# Substitutions in a nanobody against a verruc plancto-restricted protein

The target is Plancto ver chp, a verruc plancto-restricted protein from Akkermansiaceae.

Target sequence, possibly a single domain: MEFANCFEDGVELACRKDPRFKADAYDFLRKAMDVATERYACSRSNKHLSAEELYIGCCAHALEEYGPLAKLVLQSWGVRSSEDVGCLVYNLIEVGIFGKQKGDSQDEFAGLPSMEKILDEPYCPEEQDGCRAQG

Starting nanobody, numbered sequentially like the target: EVQLVESGGGLVQAGGSLRLFCAASGFTVSTADIAWLRQAPGKRREWVALIYTDGDTDYADSVKDRFTISRDNAKNTVSLQMNSLKPEDTAIYFCARKRGWLFLLWGQGTQVTVSS

Predicted structure:
């Protein structure tokens, strides 16, 4: 496959080459990246997130979208770990939708905080958890 | 209408030089990261060089010290000077607009053929 001209075509190619991950995982990754860029990179000229920034952004976005079900939803798409997020990223690089910078490598997604711990730890029944902390 | 158009490709002997141009319309090149990528026959597309909005540059190891990416804001173009060309540099070369990890826009490409 020469290259993809749009995100949807790239996701189709990635899913064919690596059936571990559903298209939903790639759609999620793109949305999470956009949100993380606004949070972590809005004030800088280089919008390229580090592996850790992108990974933590994915976890935060999953919690925002799915709450206590975030882990199960990601697992249903094949995503169980930071290494799996790295696989999504590098699958998109392979089909030409993503591009890395100098010094990036897939192993930067190894050794990051446990996805399971991040997604399980902040279970809170109240919508205004920060407001309750004030009293 | 937002476009990137590559030019300057052609046939060159090994050891020779060639300069590629990427003309942007519909946006200002200094406001975007611009990359050169290439795709050889039967191979996947690979990035070659990148110029950031602040003017800093990055290169793939395979072309480092031989290729130079630069930007001409007055002409709204990015160029790729390719020196000491090898047959393995034979490929279709594309310029692309990049934001973070994501490539947003590609040109149609220009063929570079390096004969031995």
């Amino acid at each position: 496959m020469e290259f993809a001209n749009c995100f949807e075509d790239g996701v189709e190619l990635a899913c064919r080459k690596d059936p571990r991950f559903k298209a939903d995982a790639y759609d999620f990754l793109r949305k999470a990246m956009d949100v993380a860029t606004e949070r972590y990179a809005c004030s800088r000229s280089n919008k390229h997130l580090s592996a850790e920034e992108l990974y933590i952004g994915c976890c935060a976005h999953a919690l925002e979208e799915y709450g206590p079900l975030a882990k199960l939803v990601l697992q249903s798409w094949g995503v169980r770990s930071s290494e799996d997020v790295g696989c999504l990223v590098y699958n998109l690089i392979e089909v030409g939708i993503f591009g890395k910078q100098k010094g990036d490598s897939q192993d930067e997604f190894a050794g990051l905080p446990s996805m399971e711990k991040i997604l399980d730890e902040p279970y809170c029944p109240e919508e205004q958890d920060g407001c309750r902390a004030q009293g | 209408e937002v476009q990137l158009v590559e030019s300057g490709g052609g046939l060159v002997q090994a050891g020779g030089s060639l300069r590629l141009f990427c003309a942007a319309s519909g946006f200002t090149v200094s406001t975007a990261d611009i990359a050169w990528l290439r795709q050889a026959p039967g191979k996947r597309r690979e990035w070659v060089a990148l110029i950031y909005t602040d003017g800093d540059t990055d290169y793939a190891d395979s072309v480092k010290d031989r290729f130079t990416i630069s930007r001409d804001n007055a002409k709204n173009t990015v160029s790729l000077q390719m020196n000491s060309l090898k047959p393995e540099d034979t490929a279709i070369y594309f310029c692309a607009r990049k934001r973070g990890w994501l490539f947003l826009l590609w040109g149609q490409g220009t063929q570079v053929t390096v004969s031995s």

All structures and outcomes are computed rather than measured, with each effect reflecting how a predicted interface scores.

## Trial 1: Y52N and W101K

In the binder's CDR2, Y52 hydrogen-bonds to target Q101, while W101 in CDR3 nestles among target residues including M33, L54, V89, I93 and F98. What do Y52N and W101K do?

Prediction: The design scores far below the reference, the best design so far, which here is the starting nanobody. No reliable pose emerges. A charged lysine probably suits this largely hydrophobic pocket poorly, though Y52N may contribute.

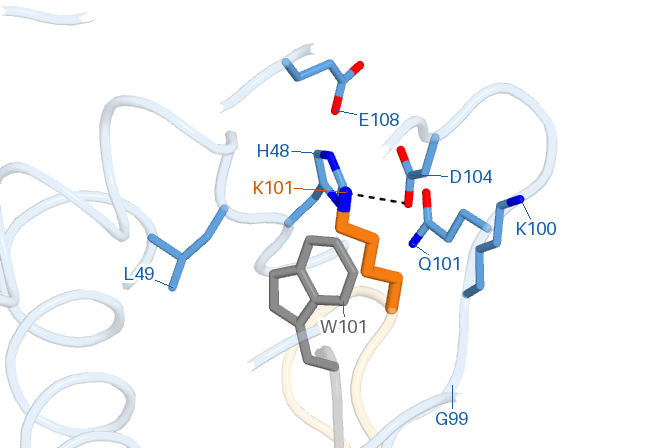
W101K near target H48, L49 and D104, with the old side chain gray, the new one orange and target residues blue. Each close-up shows one of several predicted models, with close polar atoms joined by dashes; the text goes by what most predictions agree on, which may be fewer bonds.

## Trial 2: W101Q and L102F

Beside the binder's W101, L102 rests against target R30, M33 and F98. How do W101Q and L102F fare?

Prediction: Predicted binding is greatly reduced, and the binder cannot be placed with confidence. Glutamine lacks tryptophan's broad nonpolar face, a plausible cause that cannot be separated from the added bulk at 102.

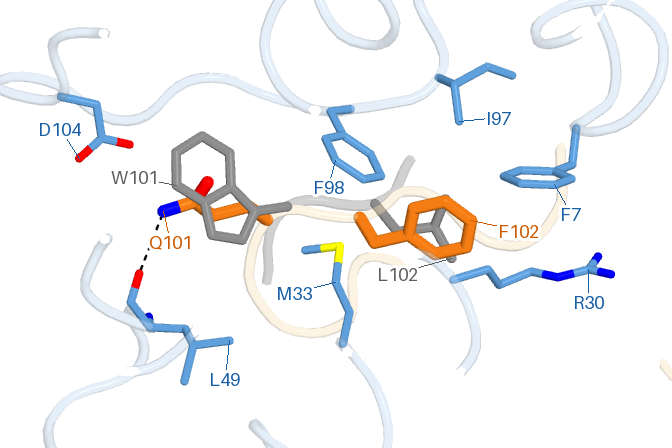
W101Q and L102F with target R30, M33 and F98.

## Trial 3: G100S and L102V

The backbone of binder G100 hydrogen-bonds to target H48, and L102 touches target M33 and F98. What follows from G100S with L102V?

Prediction: This pair scores below the reference. With the pose uncertain, contacts offer no explanation, although valine's shorter reach could matter.

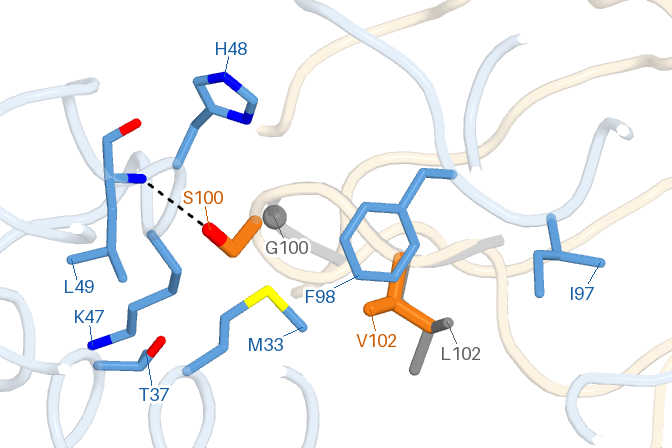
G100S and L102V with target M33, H48 and F98.

## Trial 4: L50V and F103L

Binder L50 in CDR2 only grazes target Q101. F103 in CDR3 makes a backbone-to-backbone hydrogen bond with target I97 and lies against target F98 and G99. What about L50V and F103L?

Prediction: Predicted binding is essentially unchanged, and the reference stays. V50 has no lasting contact, while L103 keeps those of phenylalanine, suggesting that an aromatic ring is not essential here.

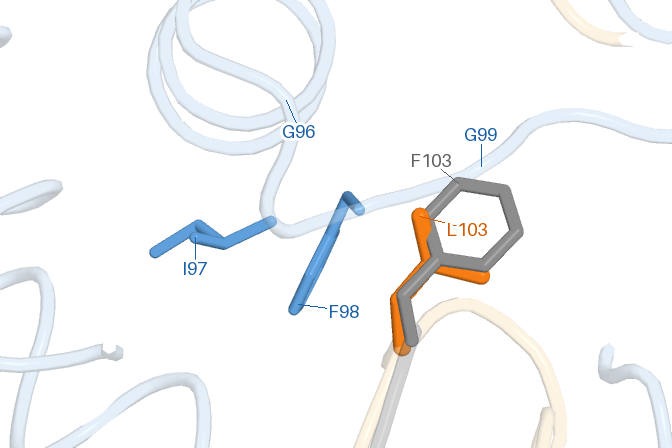
F103L beside target I97, F98 and G99.

## Trial 5: T53S and F103Y

Binder T53 in CDR2 brushes target S45, and F103 lines the target's I97–G99 loop. How does the design respond to T53S and F103Y?

Prediction: It scores above the reference and takes its place. Both new residues repeat the old contacts, which leaves the gain unexplained.

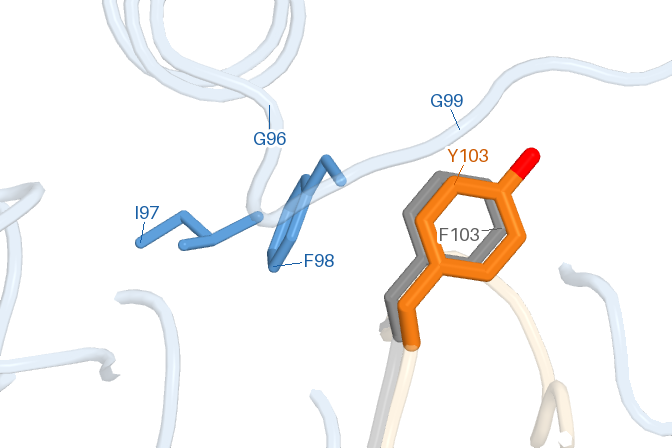
F103Y alongside target G96 to G99.

## Trial 6: Y52S, G100Q and L102E

Binder Y52 touches target N46 and Q101, G100 bonds through its backbone to target H48, and L102 meets target M33 and F98. What comes of Y52S, G100Q and L102E together?

Prediction: Predicted binding is improved, and all three are carried forward. Q100 lies against target M33, T37, H48 and L49, hydrogen-bonding to T37 and the backbone of K47 and L49. E102 forms a salt bridge with target R30 and still touches F98.

Filling the space beside glycine and pairing opposite charges probably outweigh the lost contacts at 52 and a lost hydrogen bond from binder K98 to target H48. No substitution can be credited alone.

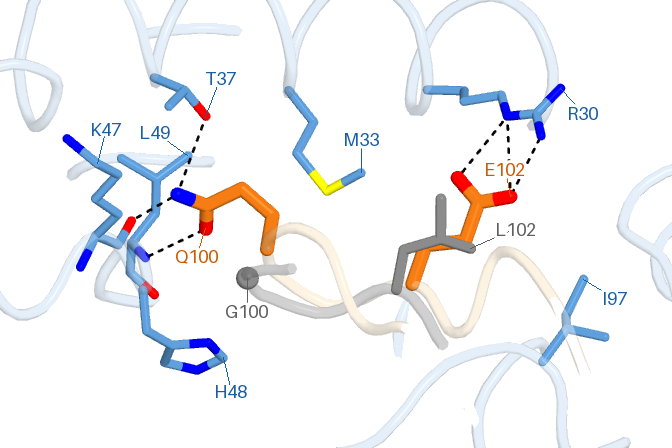
G100Q and L102E with target R30, T37, K47 and L49.

## Trial 7: W101F and Y103V

Binder W101 fills the pocket and hydrogen-bonds to the backbone of target L49, while Y103 covers target F98 and G99. What is the effect of W101F with Y103V?

Prediction: The result scores far below the reference, with no dependable pose. Phenylalanine is smaller than tryptophan and lacks its ring NH, and valine covers less than tyrosine. Either could be responsible.

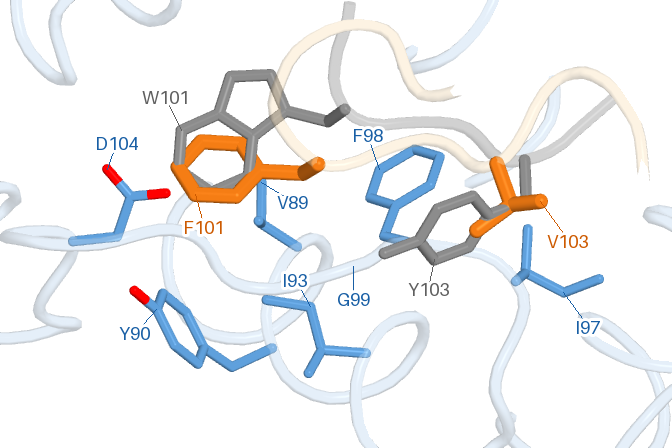
W101F and Y103V with target V89, I93 and F98.

## Trial 8: D54L and Y103V

Binder D54 in CDR2 hydrogen-bonds to target S45, and Y103 runs along the target's I97–G99 loop. Where do D54L and Y103V leave the design?

Prediction: Predicted binding is sharply reduced, even with W101 intact. L54 touches target S45 without the hydrogen bond. V103 keeps the backbone bond but leans on target I97 instead of F98 and G99. Both trials with valine here fare badly, hinting that it is too short for this surface.

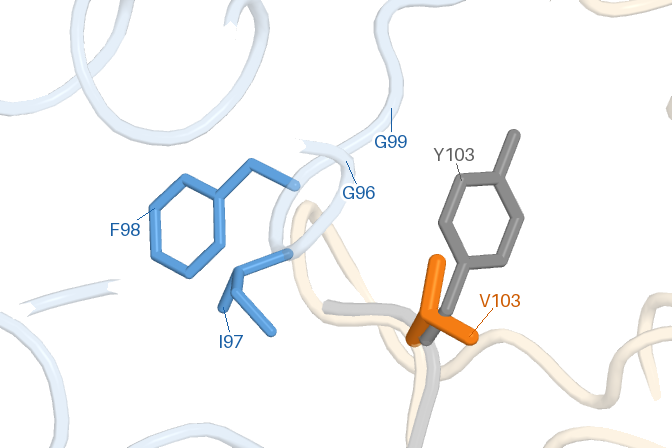
Y103V next to target I97, F98 and G99.

## Trial 9: R99H and L104W

In CDR3, binder R99 skims target M33 and D34, and L104 skims target R30. What happens with R99H and L104W?

Prediction: The design scores about level with the reference and is not kept. H99 gains a hydrogen bond to target D34, and W104 stays marginal. Both positions seem peripheral.

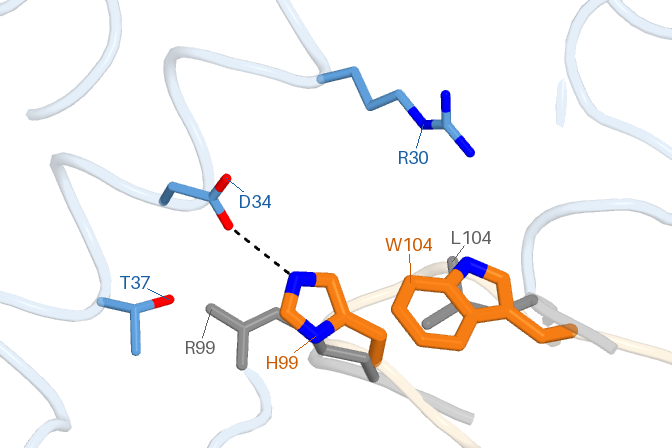
R99H and L104W near target R30, D34 and T37.

## Trial 10: L50S and D54S

Binder L50 makes glancing contact with target Q101, and D54 bonds to target S45. How do L50S and D54S compare?

Prediction: Predicted binding is improved, making this the reference. Neither serine holds a steady contact, so the bond to S45 appears dispensable. Binder framework residue W47 now meets target K102. Smaller side chains may let the binder settle differently, but the cause is unclear.

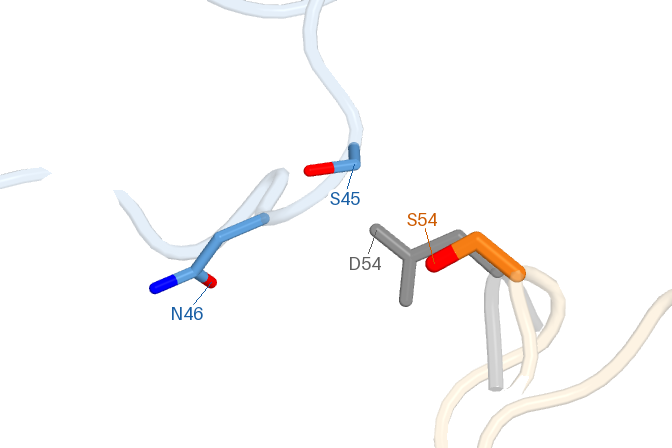
D54S near target S45 and N46.

## Trial 11: D58P and L104I

Binder D58 in CDR2 forms a salt bridge with target K102, while L104 hardly reaches target R30. What do D58P and L104I bring?

Prediction: Predicted binding is about unchanged, so the reference stands. Neither new residue keeps a steady contact, suggesting that this salt bridge contributes little.

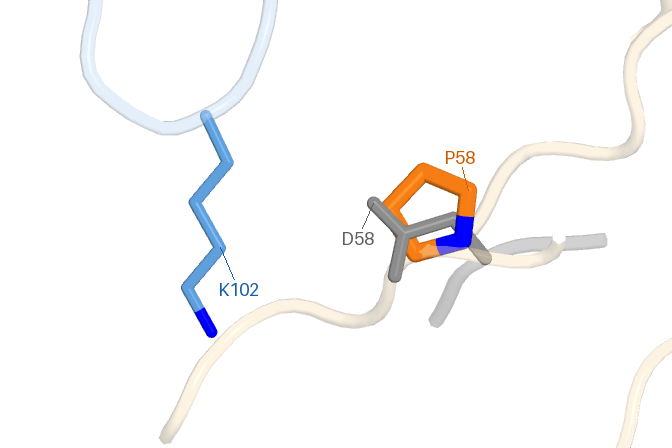
D58P near target K102.

## Trial 12: Y103Q and L104V

Binder Y103 rests on target F98 and G99, with L104 at the fringe near target R30. How do Y103Q and L104V perform?

Prediction: They score far below the reference and yield no trustworthy pose. Since 104 has tolerated other substitutions, the likelier cause is polar glutamine replacing a ring that covers the target loop.

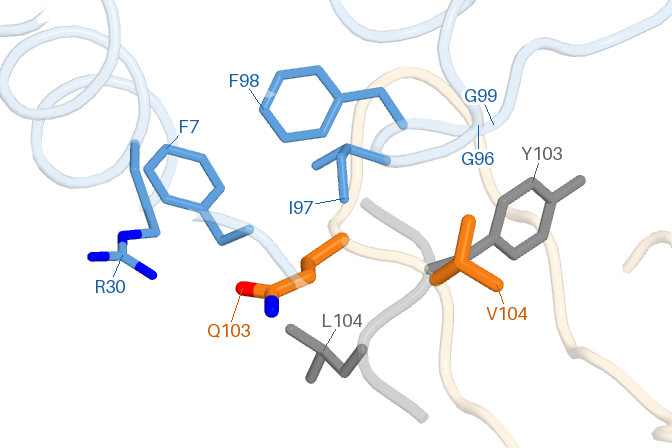
Y103Q and L104V with target R30, I97 and F98.

## Trial 13: R99D and Y103F

Binder R99 is in faint contact with target D34, and Y103 adjoins the target's I97–G99 loop. What results from R99D and Y103F?

Prediction: Predicted binding is roughly unchanged, and neither is retained. D99 makes no steady contact, while F103 preserves those of tyrosine. The hydroxyl therefore looks optional.

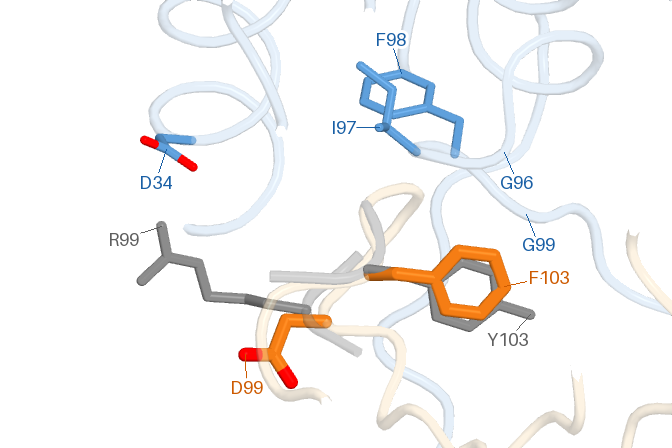
R99D and Y103F with target D34, I97 and F98.

## Trial 14: D56G and L104I

Binder D56 in CDR2 grazes target S45, as L104 does target R30. How does pairing D56G with L104I turn out?

Prediction: The pair scores above the reference and replaces it. Neither residue touches the target consistently, so contacts do not explain the gain. L104I brought no change alongside D58P, which points tentatively to D56G.

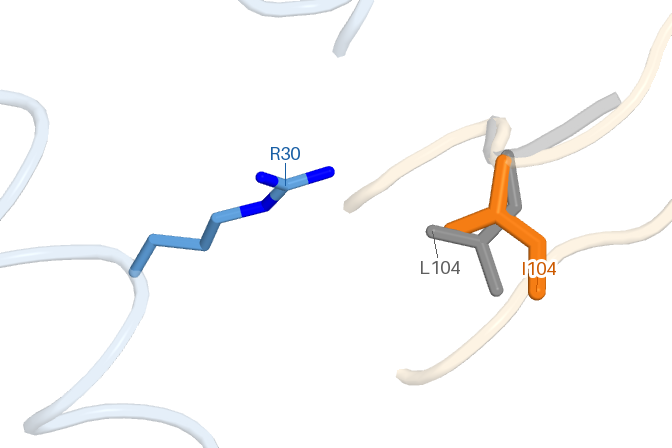
L104I near target R30.

## Trial 15: Y59W and Y103T

The backbone of binder Y59 in CDR2 hydrogen-bonds to target K102, and Y103 covers target F98 and G99. What do Y59W and Y103T do?

Prediction: Predicted binding is strongly reduced, and the pose becomes uncertain. Threonine is short and branched like valine, so it may leave the loop poorly covered, though Y59W could share responsibility.

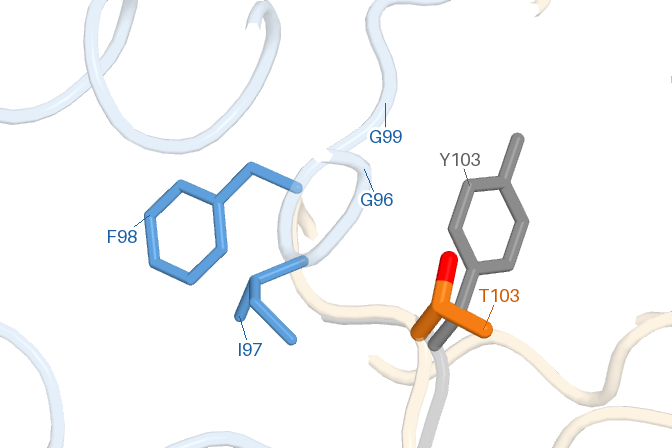
Y103T beside target I97, F98 and G99.

## The final design

The design from trial 14 is the best overall, scoring far above the start with a confidently modelled interface. It carries L50S, Y52S, T53S, D54S, D56G, G100Q, L102E, F103Y and L104I.

Final sequence: EVQLVESGGGLVQAGGSLRLFCAASGFTVSTADIAWLRQAPGKRREWVASISSSGGTDYADSVKDRFTISRDNAKNTVSLQMNSLKPEDTAIYFCARKRQWEYILWGQGTQVTVSS

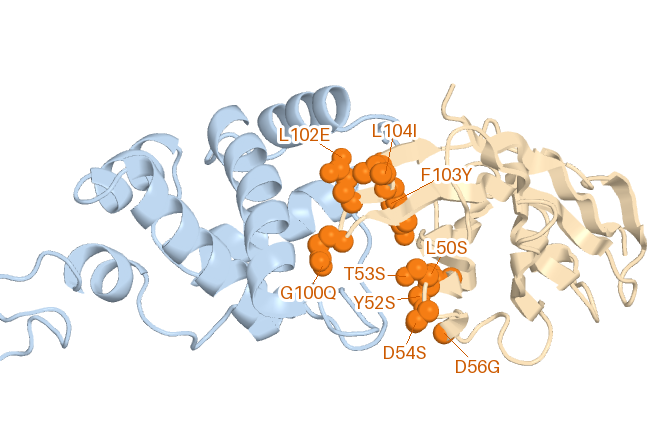
The final complex, with the target pale blue, the binder pale orange and side chains that differ from the start as orange spheres.

## What does this target want from a binder?

The predictions favor an interface carried by CDR3. Binder W101 fills the hydrophobic pocket, flanked by Q100, which hydrogen-bonds to target T37 and nearby backbone, and E102, which pairs with target R30. Position 103 suits tyrosine, phenylalanine or leucine lying over target F98 and G99.

Small residues are favored at binder positions 50, 52, 53, 54 and 56, while 58, 99 and 104 appear tolerant. The framework adds contacts that no trial alters, including a salt bridge from binder R44 to target E94.

The predictions argue against replacing W101, and against valine, threonine or glutamine at 103. Every such design scores far below its reference, although each also carries a second substitution.